Designing a minibinder for the toxin of the YeeV-YeeU system

A greasy patch bordered by charges poses a chemical problem: a binder must shield the hydrocarbon from water while leaving the polar groups with partners. Such a site lies on our target, the toxin of the gammaproteobacterial YeeV-YeeU toxin-antitoxin system.

Target sequence: MKTLPVLPGQAASSRPSPVEIWQILLSRLLDQHYGLTLNDTPFADERVIEQHIEAGISLCDAVNFLVEKYALVLPTSRDSAPVPALS

Starting binder, 94 residues: SNKAKMIAIILKQADKLEELMERNAIKLGLDPKDPDVVQLSIKKNSEFHHYVIKIAAEIPDAKKFEKKLEKLAKKLSRKFLKDAKKIKKAKLNQ

Predicted starting complex, target first:
């Protein structure tokens, strides 16, 4: 009887890992809403990401923590409105 | 590779979800940059992430994975619309 060769690296290499999925989606959210890169946060460290996944912390909770901890503000469209074209 | 295809699908469907949520907010007369709307968008992206991890662990085939994520993005955009109506109502009462 042959046992199936189940190697964690081979299974992980065919599909994105939970860490990779967290990284790409958190990075998108921070860039889209706050203009931040992941490298400016503790989540640049994969170990920090693994700890959050193990703790069951949601992506939303992680973003809210960063907003509170670092006093992040959303860009306001009124302050950034382009000057109307001259007529 | 299959991993690269699945990553591209995740990003595409995340972009689709954001596009649909923005359209729904605009249809309700809400500013997509409003902090309440942005927070709701982040909650839906968090739900998207939660289910993407589960689906990626269950479905290694990129075509089936893509169909599942398309359905997920549409479902979450409909949940966003439902919750965005509550935000609209609250703002009309202010």
């Amino acid at each position: 009887m042959k046992t199936l060769p189940v190697l964690p690296g081979q299974a992980a290499s065919s599909r994105p890992s939970p860490v990779e999925i967290w990284q790409i989606l958190l990075s998108r959210l921070l860039d889209q809403h706050y203009g931040l890169t992941l490298n400016d946060t503790p989540f640049a460290d994969e170990r920090v990401i693994e700890q959050h996944i193990e703790a069951g912390i949601s992506l939303c909770d992680a973003v809210n923590f960063l907003v509170e901890k670092y006093a992040l503000v959303l860009p306001t469209s009124r302050d950034s409105a382009p000057v109307p074209a001259l007529s | 590779s299959n991993k690269a295809k699945m990553i591209a699908i995740i990003l595409k469907q995340a972009d689709k979800l954001e596009e649909l949520m923005e359209r729904n907010a605009i249809k309700l007369g809400l500013d997509p940059k409003d902090p309440d709307v942005v927070q709701l968008s982040i909650k839906k992206n968090s739900e998207f992430h939660h289910y993407v991890i589960k689906i990626a662990a269950e479905i290694p085939d990129a075509k089936k994975f893509e169909k599942k994520l398309e359905k997920l993005a549409k479902k979450l955009s409909r949940k966003f619309l439902k919750d965005a109506k509550k935000i609209k109502k609250a703002k009309l009462n202010q």

All structures here are computed, and each outcome reflects how a prediction model rates the interface, with nothing measured. Each round alters the working design, the best so far, which changes only when a variant beats it. Target residues are labelled as such; all others are the binder's.

Round 1. Problem: What follows from changing Ile10 to Phe, Val38 to Thr and Gln39 to Ser?
Solution: The substitutions are predicted to impair binding. In helix 1, Phe10 keeps isoleucine's hydrophobic partners and adds target Pro16. In helix 2, however, Thr38 loses target Leu74, the shorter Ser39 drops the hydrogen bond to target Asn64, and Phe48 leaves target Leu25. Any of these changes could be responsible.

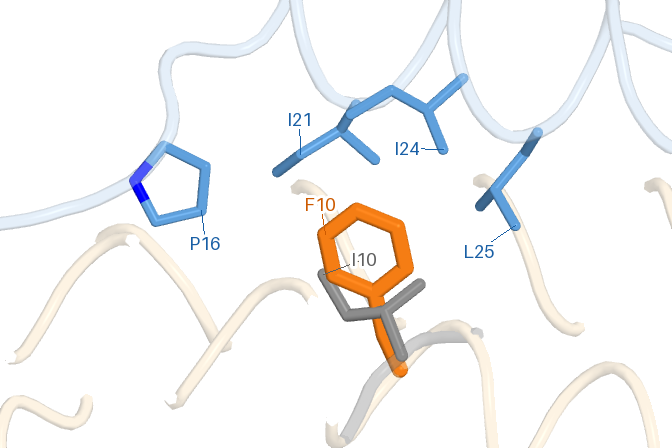
Ile10 to Phe beside target Pro16, Ile21, Ile24 and Leu25, with the old side chain gray, the new orange and target residues blue. These views use one predicted model apiece and draw its polar contacts as dashes; the discussion ignores those that don't recur across predictions.

Round 2. Problem: How do Asn2 to Ser, His49 to Leu and Ile53 to Val fare?
Solution: The prediction is about level. Ser2 still hydrogen-bonds to the backbone of target Ser14, and Val53 still meets target Pro18 and Ile21. Leu49 gives up target Ile21 but keeps Trp22, Leu25 and Leu59, nonpolar company that suits leucine.

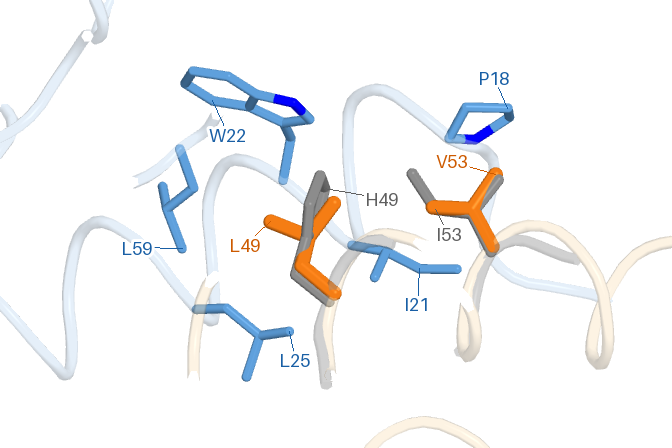
His49 to Leu and Ile53 to Val, with target Pro18, Ile21, Trp22, Leu25 and Leu59.

Round 3. Problem: What about Lys3 to Leu, Met6 to Trp and Ala57 to Trp?
Solution: By the model, this variant is less likely to bind. Uncharged Leu3 cannot keep the salt bridge to target Glu20, and backbone hydrogen bonds from positions 2 and 3 to target Ser14 disappear. Trp6 finds no new partner. Trp57 trades a backbone bond to target Arg15 for contact with Pro18, although Ile59 and Pro60 now bond to that arginine.

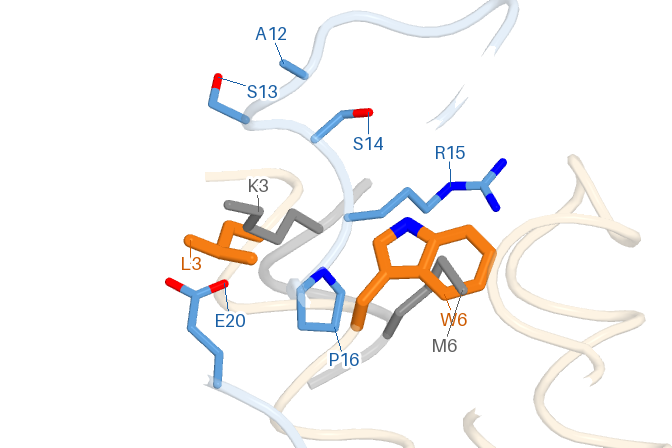
Lys3 to Leu and Met6 to Trp, with target Ser14, Arg15, Pro16 and Glu20.

Round 4. Problem: Does changing Pro60 to Ser, in a loop, matter?
Solution: Predicted binding hardly moves. Serine rests against target Arg15, which proline only grazed, and Asn45 gains a hydrogen bond to target Arg28. Added contacts evidently need not bring a benefit.

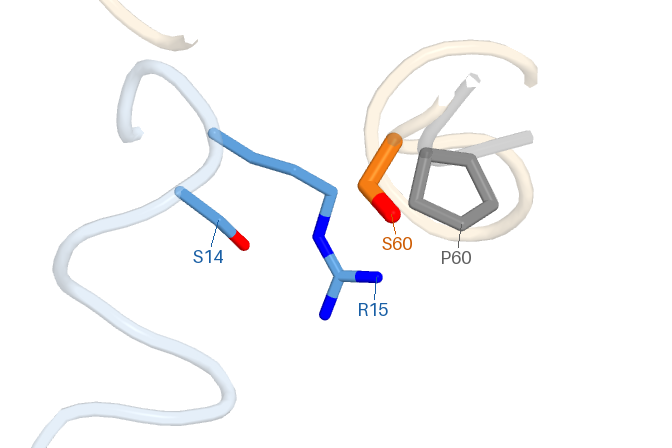
Pro60 to Ser near target Ser14 and Arg15.

Round 5. Problem: And Lys33 to Tyr, in another loop?
Solution: The model rates the two designs about equally. Lysine brushes target Leu74 and Pro75, whereas the tyrosine ring lies against target Arg78. This peripheral contact seems to count for little.

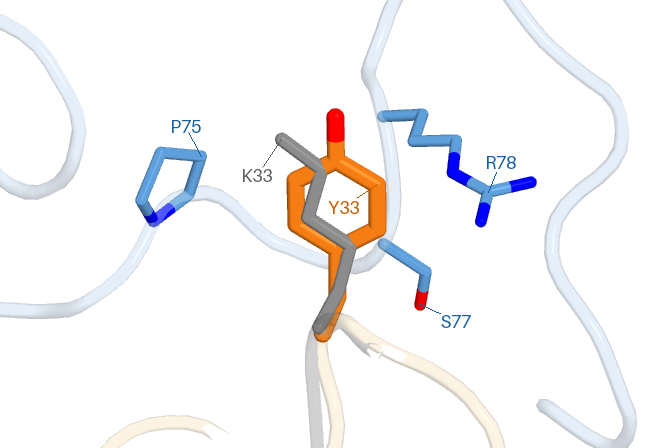
Lys33 to Tyr near target Pro75, Ser77 and Arg78.

Round 6. Problem: What happens with Lys33 to Arg, Phe48 to Glu and Pro60 to Val?
Solution: The variant comes out behind in the prediction. Arg33 touches target Thr76 and Val60 touches target Arg15, but Glu48 abandons target Leu25. A carboxylate is a poor partner for leucine, making position 48 the likeliest cause, though it is not tested alone.

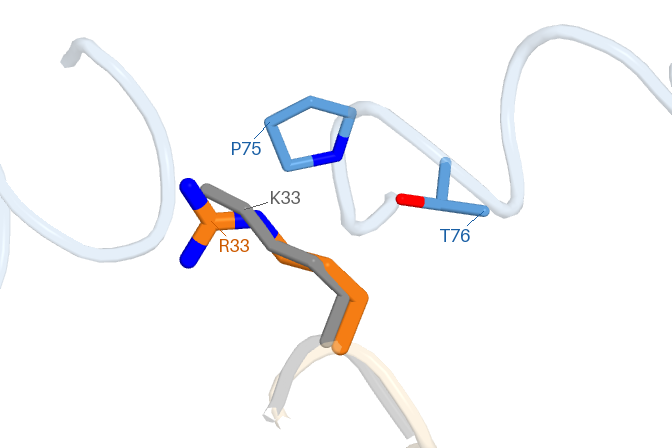
Lys33 to Arg near target Pro75 and Thr76.

Round 7. Problem: How do Asn2 to Asp, Ala14 to Glu and Phe48 to Leu compare?
Solution: They give a poorer predicted binder. Where alanine simply touched target Arg28, Glu14 forms a salt bridge and also hydrogen-bonds to target Gln32. Yet Asp2 loses its bond to target Ser14, and Leu48 has no lasting contact with target Leu25. Position 48 may need reach as well as hydrophobicity.

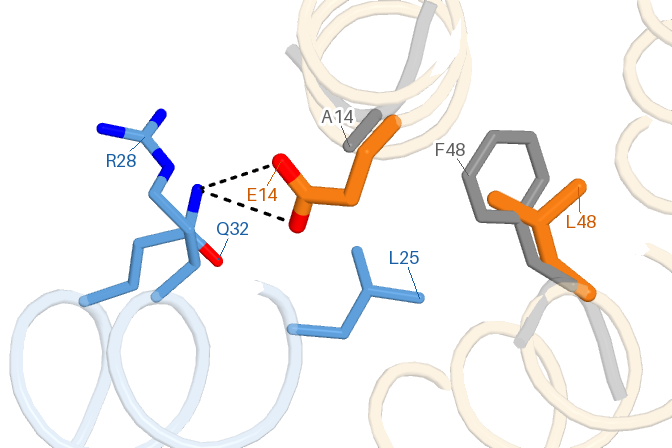
Ala14 to Glu and Phe48 to Leu, with target Leu25, Arg28 and Gln32.

Round 8. Problem: What does Asn45 to Gln do in helix 2?
Solution: It is predicted to improve binding, and becomes the working design. The amide, now one methylene longer, still lies against target Leu29. Elsewhere Glu18 gains a hydrogen bond to target Gln32, while Pro35 and Ile42 lose hold of target Leu74 and Val63, respectively. The gain belongs to this substitution, perhaps through a subtle reseating of the helices.

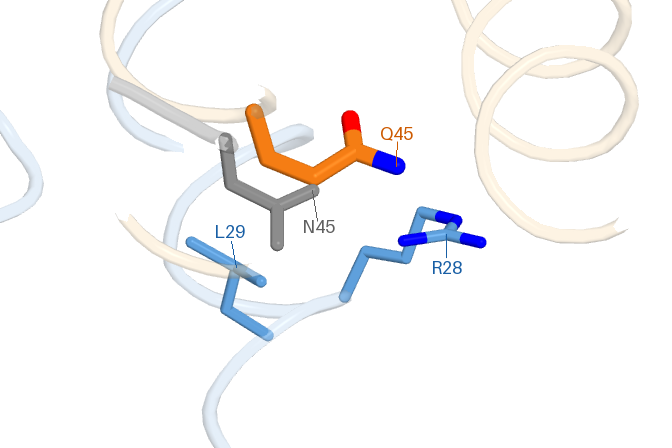
Asn45 to Gln beside target Arg28 and Leu29.

Round 9. Problem: With Gln45 in place, what comes of Asn2 to Asp, Ile53 to Thr and Pro60 to Asn?
Solution: The predicted result is roughly a tie. Position 2 only skims the target before and after. The smaller, polar Thr53 loses target Ile21, as does Val52, while Asn60 hydrogen-bonds to target Arg15. Loss and gain may cancel.

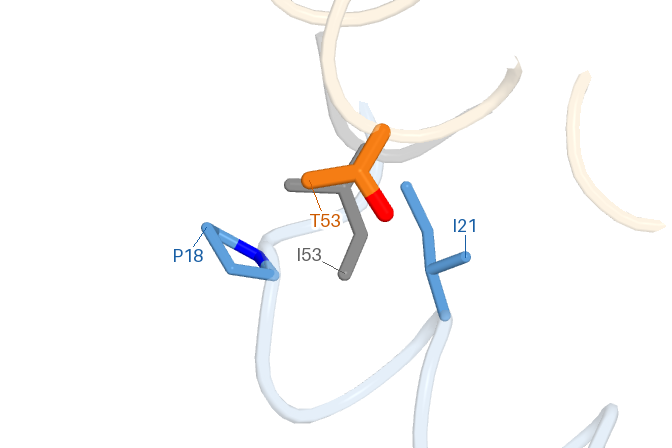
Ile53 to Thr beside target Pro18 and Ile21.

Round 10. Problem: What is the effect of Lys79 to Asp, in helix 3?
Solution: Predicted binding is essentially unchanged. Neither residue holds a contact with the target, which probably explains why reversing the charge is tolerated.

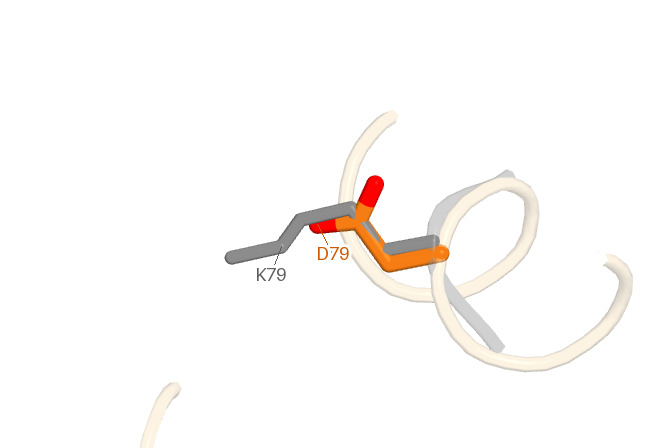
Lys79 to Asp, with no target residue close enough to draw.

Round 11. Problem: How does the model treat Met6 to Trp, Pro35 to Met and Ala57 to Trp?
Solution: It finds the variant far less likely to bind. Met35 reaches target Leu74, and Trp6 keeps methionine's partners. Trp57 spreads across target Arg15, Ser17 and Pro18 but loses alanine's backbone bond, while Ile10 leaves target Ile24 and Phe48 leaves target Leu25. As in round 3, the paired tryptophans may be too bulky for this end of the site.

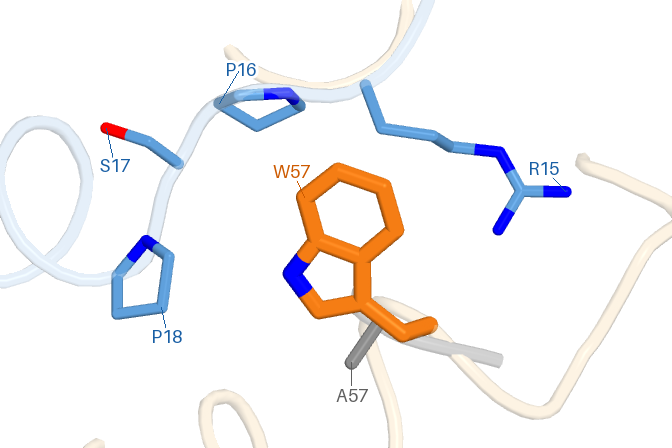
Ala57 to Trp against target Arg15, Pro16, Ser17 and Pro18.

Round 12. Problem: What does Pro60 to Ser do now that Gln45 is present?
Solution: Again the prediction holds steady. Both side chains lie against target Arg15, so this contact apparently does not require proline's ring.

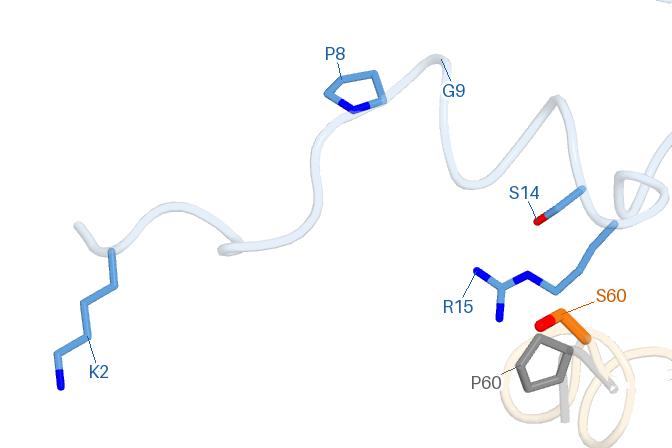
Pro60 to Ser, with target residues including Ser14 and Arg15.

Round 13. Problem: What results from Gln45 to Ser, Ser46 to Tyr and Lys64 to Met?
Solution: The variant falls far behind in the prediction. Ser45 no longer reaches target Leu29. Tyr46 hydrogen-bonds to target Asn64 but forfeits serine's bonds to the backbone of target Leu59 and Cys60. The binder shifts, possibly to accommodate the ring, and Glu18 loses its bond to target Gln32. Position 64 stays clear of the target.

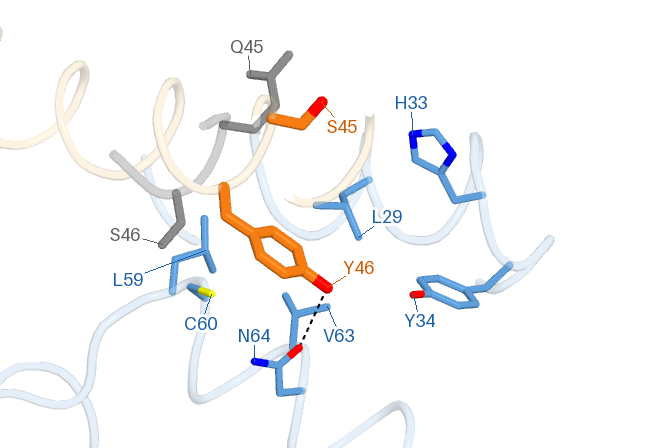
Ser46 to Tyr and Gln45 to Ser, with target Leu29, Leu59, Cys60, Val63 and Asn64.

Round 14. Problem: And Asp15 to Glu, Glu18 to Pro and Lys64 to Arg?
Solution: Together they are predicted to impair binding. Glu15 keeps the charge but loses the salt bridge to target Arg28, suggesting that length matters. Pro18 cannot keep the hydrogen bond to target Gln32 and may strain helix 1. Arg64, like lysine, makes no lasting contact.

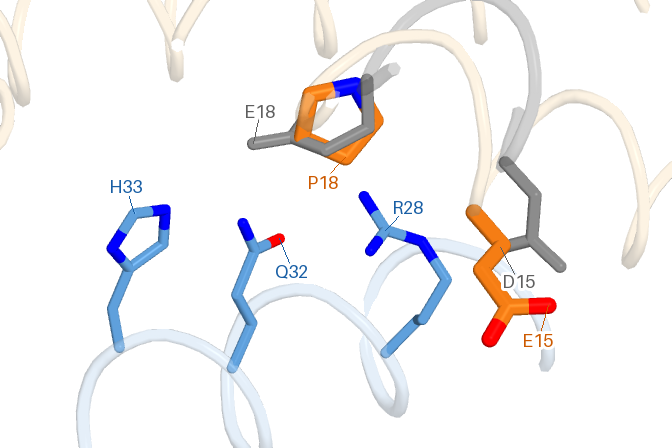
Glu18 to Pro and Asp15 to Glu, with target Arg28, Gln32 and His33.

Round 15. Problem: How do Ile7 to Lys, Leu11 to Arg and His49 to Ala fare?
Solution: They make a better predicted binder, and all three enter the working design. Lys7 keeps target Pro16, lays its chain along target Ile24 and forms a salt bridge with target Glu20. Arg11 retains leucine's contact with target Ile24. Ala49 gives up target Ile21 and Trp22 but keeps Leu25 and Leu59. The new charge pair may help, as may removing a polar ring from greasy surroundings, but their shares cannot be separated.

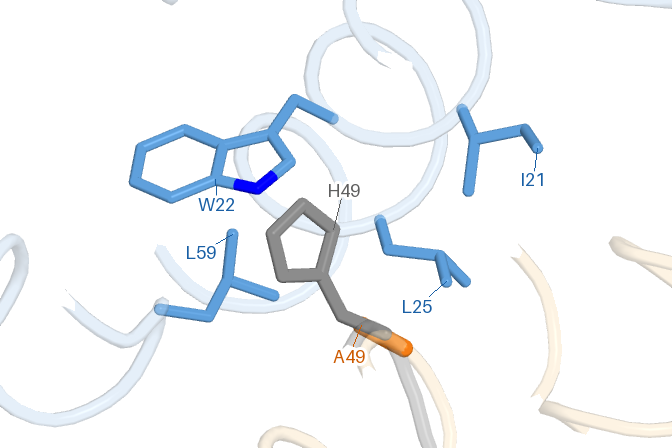
His49 to Ala beside target Ile21, Trp22, Leu25 and Leu59.

Round 16. Problem: What does Ser46 to Thr, one added methyl group, do?
Solution: By the model, binding becomes far less likely. Threonine still touches target Leu59 and Cys60, but the hydrogen bonds to their backbone vanish, and Ile42 loses target Cys60. The methyl probably keeps the hydroxyl from seating. Tyrosine loses the same bonds in round 13, pointing to a snug site suited to serine.

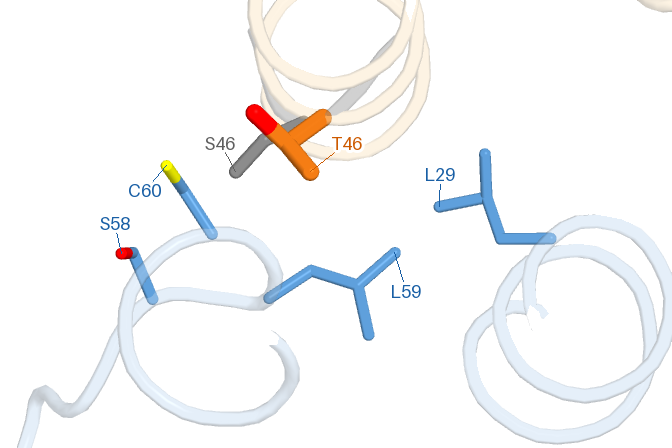
Ser46 to Thr beside target Leu29, Ser58, Leu59 and Cys60.

Round 17. Problem: What follows from Ser41 to Asn, Ala49 to Met and Glu58 to Gly?
Solution: The variant comes out about even in the prediction. Asn41 turns a glancing contact with target His33 into a hydrogen bond, Met49 reaches target Trp22, and position 58 still only grazes target Arg15. Filling more space at position 49 brings no evident reward in this combination.

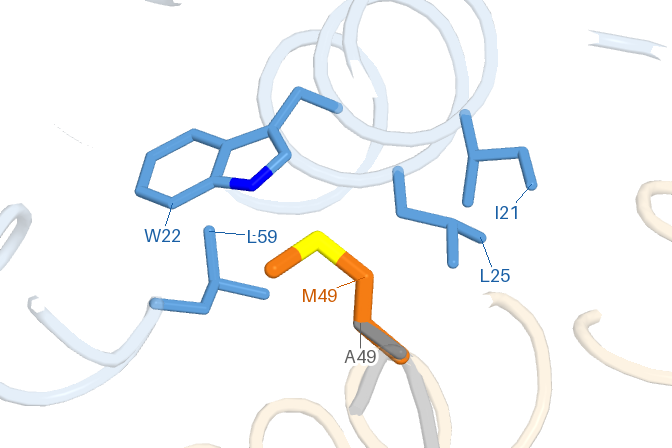
Ala49 to Met beside target Ile21, Trp22, Leu25 and Leu59.

The best design is that of round 15, carrying Ile7 to Lys, Leu11 to Arg, Asn45 to Gln and His49 to Ala. It is a far better predicted binder than the start, with a confidently modelled interface.

Final binder: SNKAKMKAIIRKQADKLEELMERNAIKLGLDPKDPDVVQLSIKKQSEFAHYVIKIAAEIPDAKKFEKKLEKLAKKLSRKFLKDAKKIKKAKLNQ

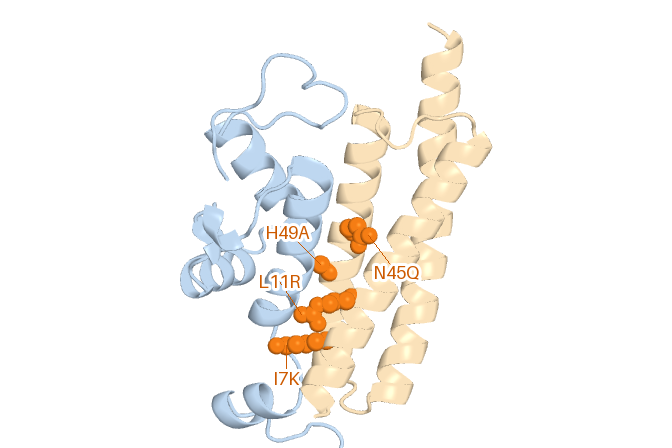
The final complex, with the target pale blue, the binder pale orange and side chains that differ from the start as orange spheres.

What does this target want? The clearest preferences in the predictions lie in helix 2: serine at 46, bonded to the backbone of target Leu59 and Cys60, and glutamine at 45, against target Leu29. They also favor a nonpolar cover over target Ile21 and Leu25, supplied by Ile10, Phe48, Val52, Ile53 and position 49, where alanine suffices.

Around that patch, the favored design sets Lys3 and Lys7 against target Glu20, Arg11 along target Ile24, Asp15 against target Arg28 and Glu18 against target Gln32. Small residues at 56 and 57 offer their backbone to target Arg15. Positions 33, 60 and 79 appear tolerant.

The predictions argue most directly against enlarging Ser46. On the weaker evidence of combined substitutions, they also disfavor replacing Phe48, pairing tryptophans at 6 and 57, and disturbing the polar partnerships of helix 1.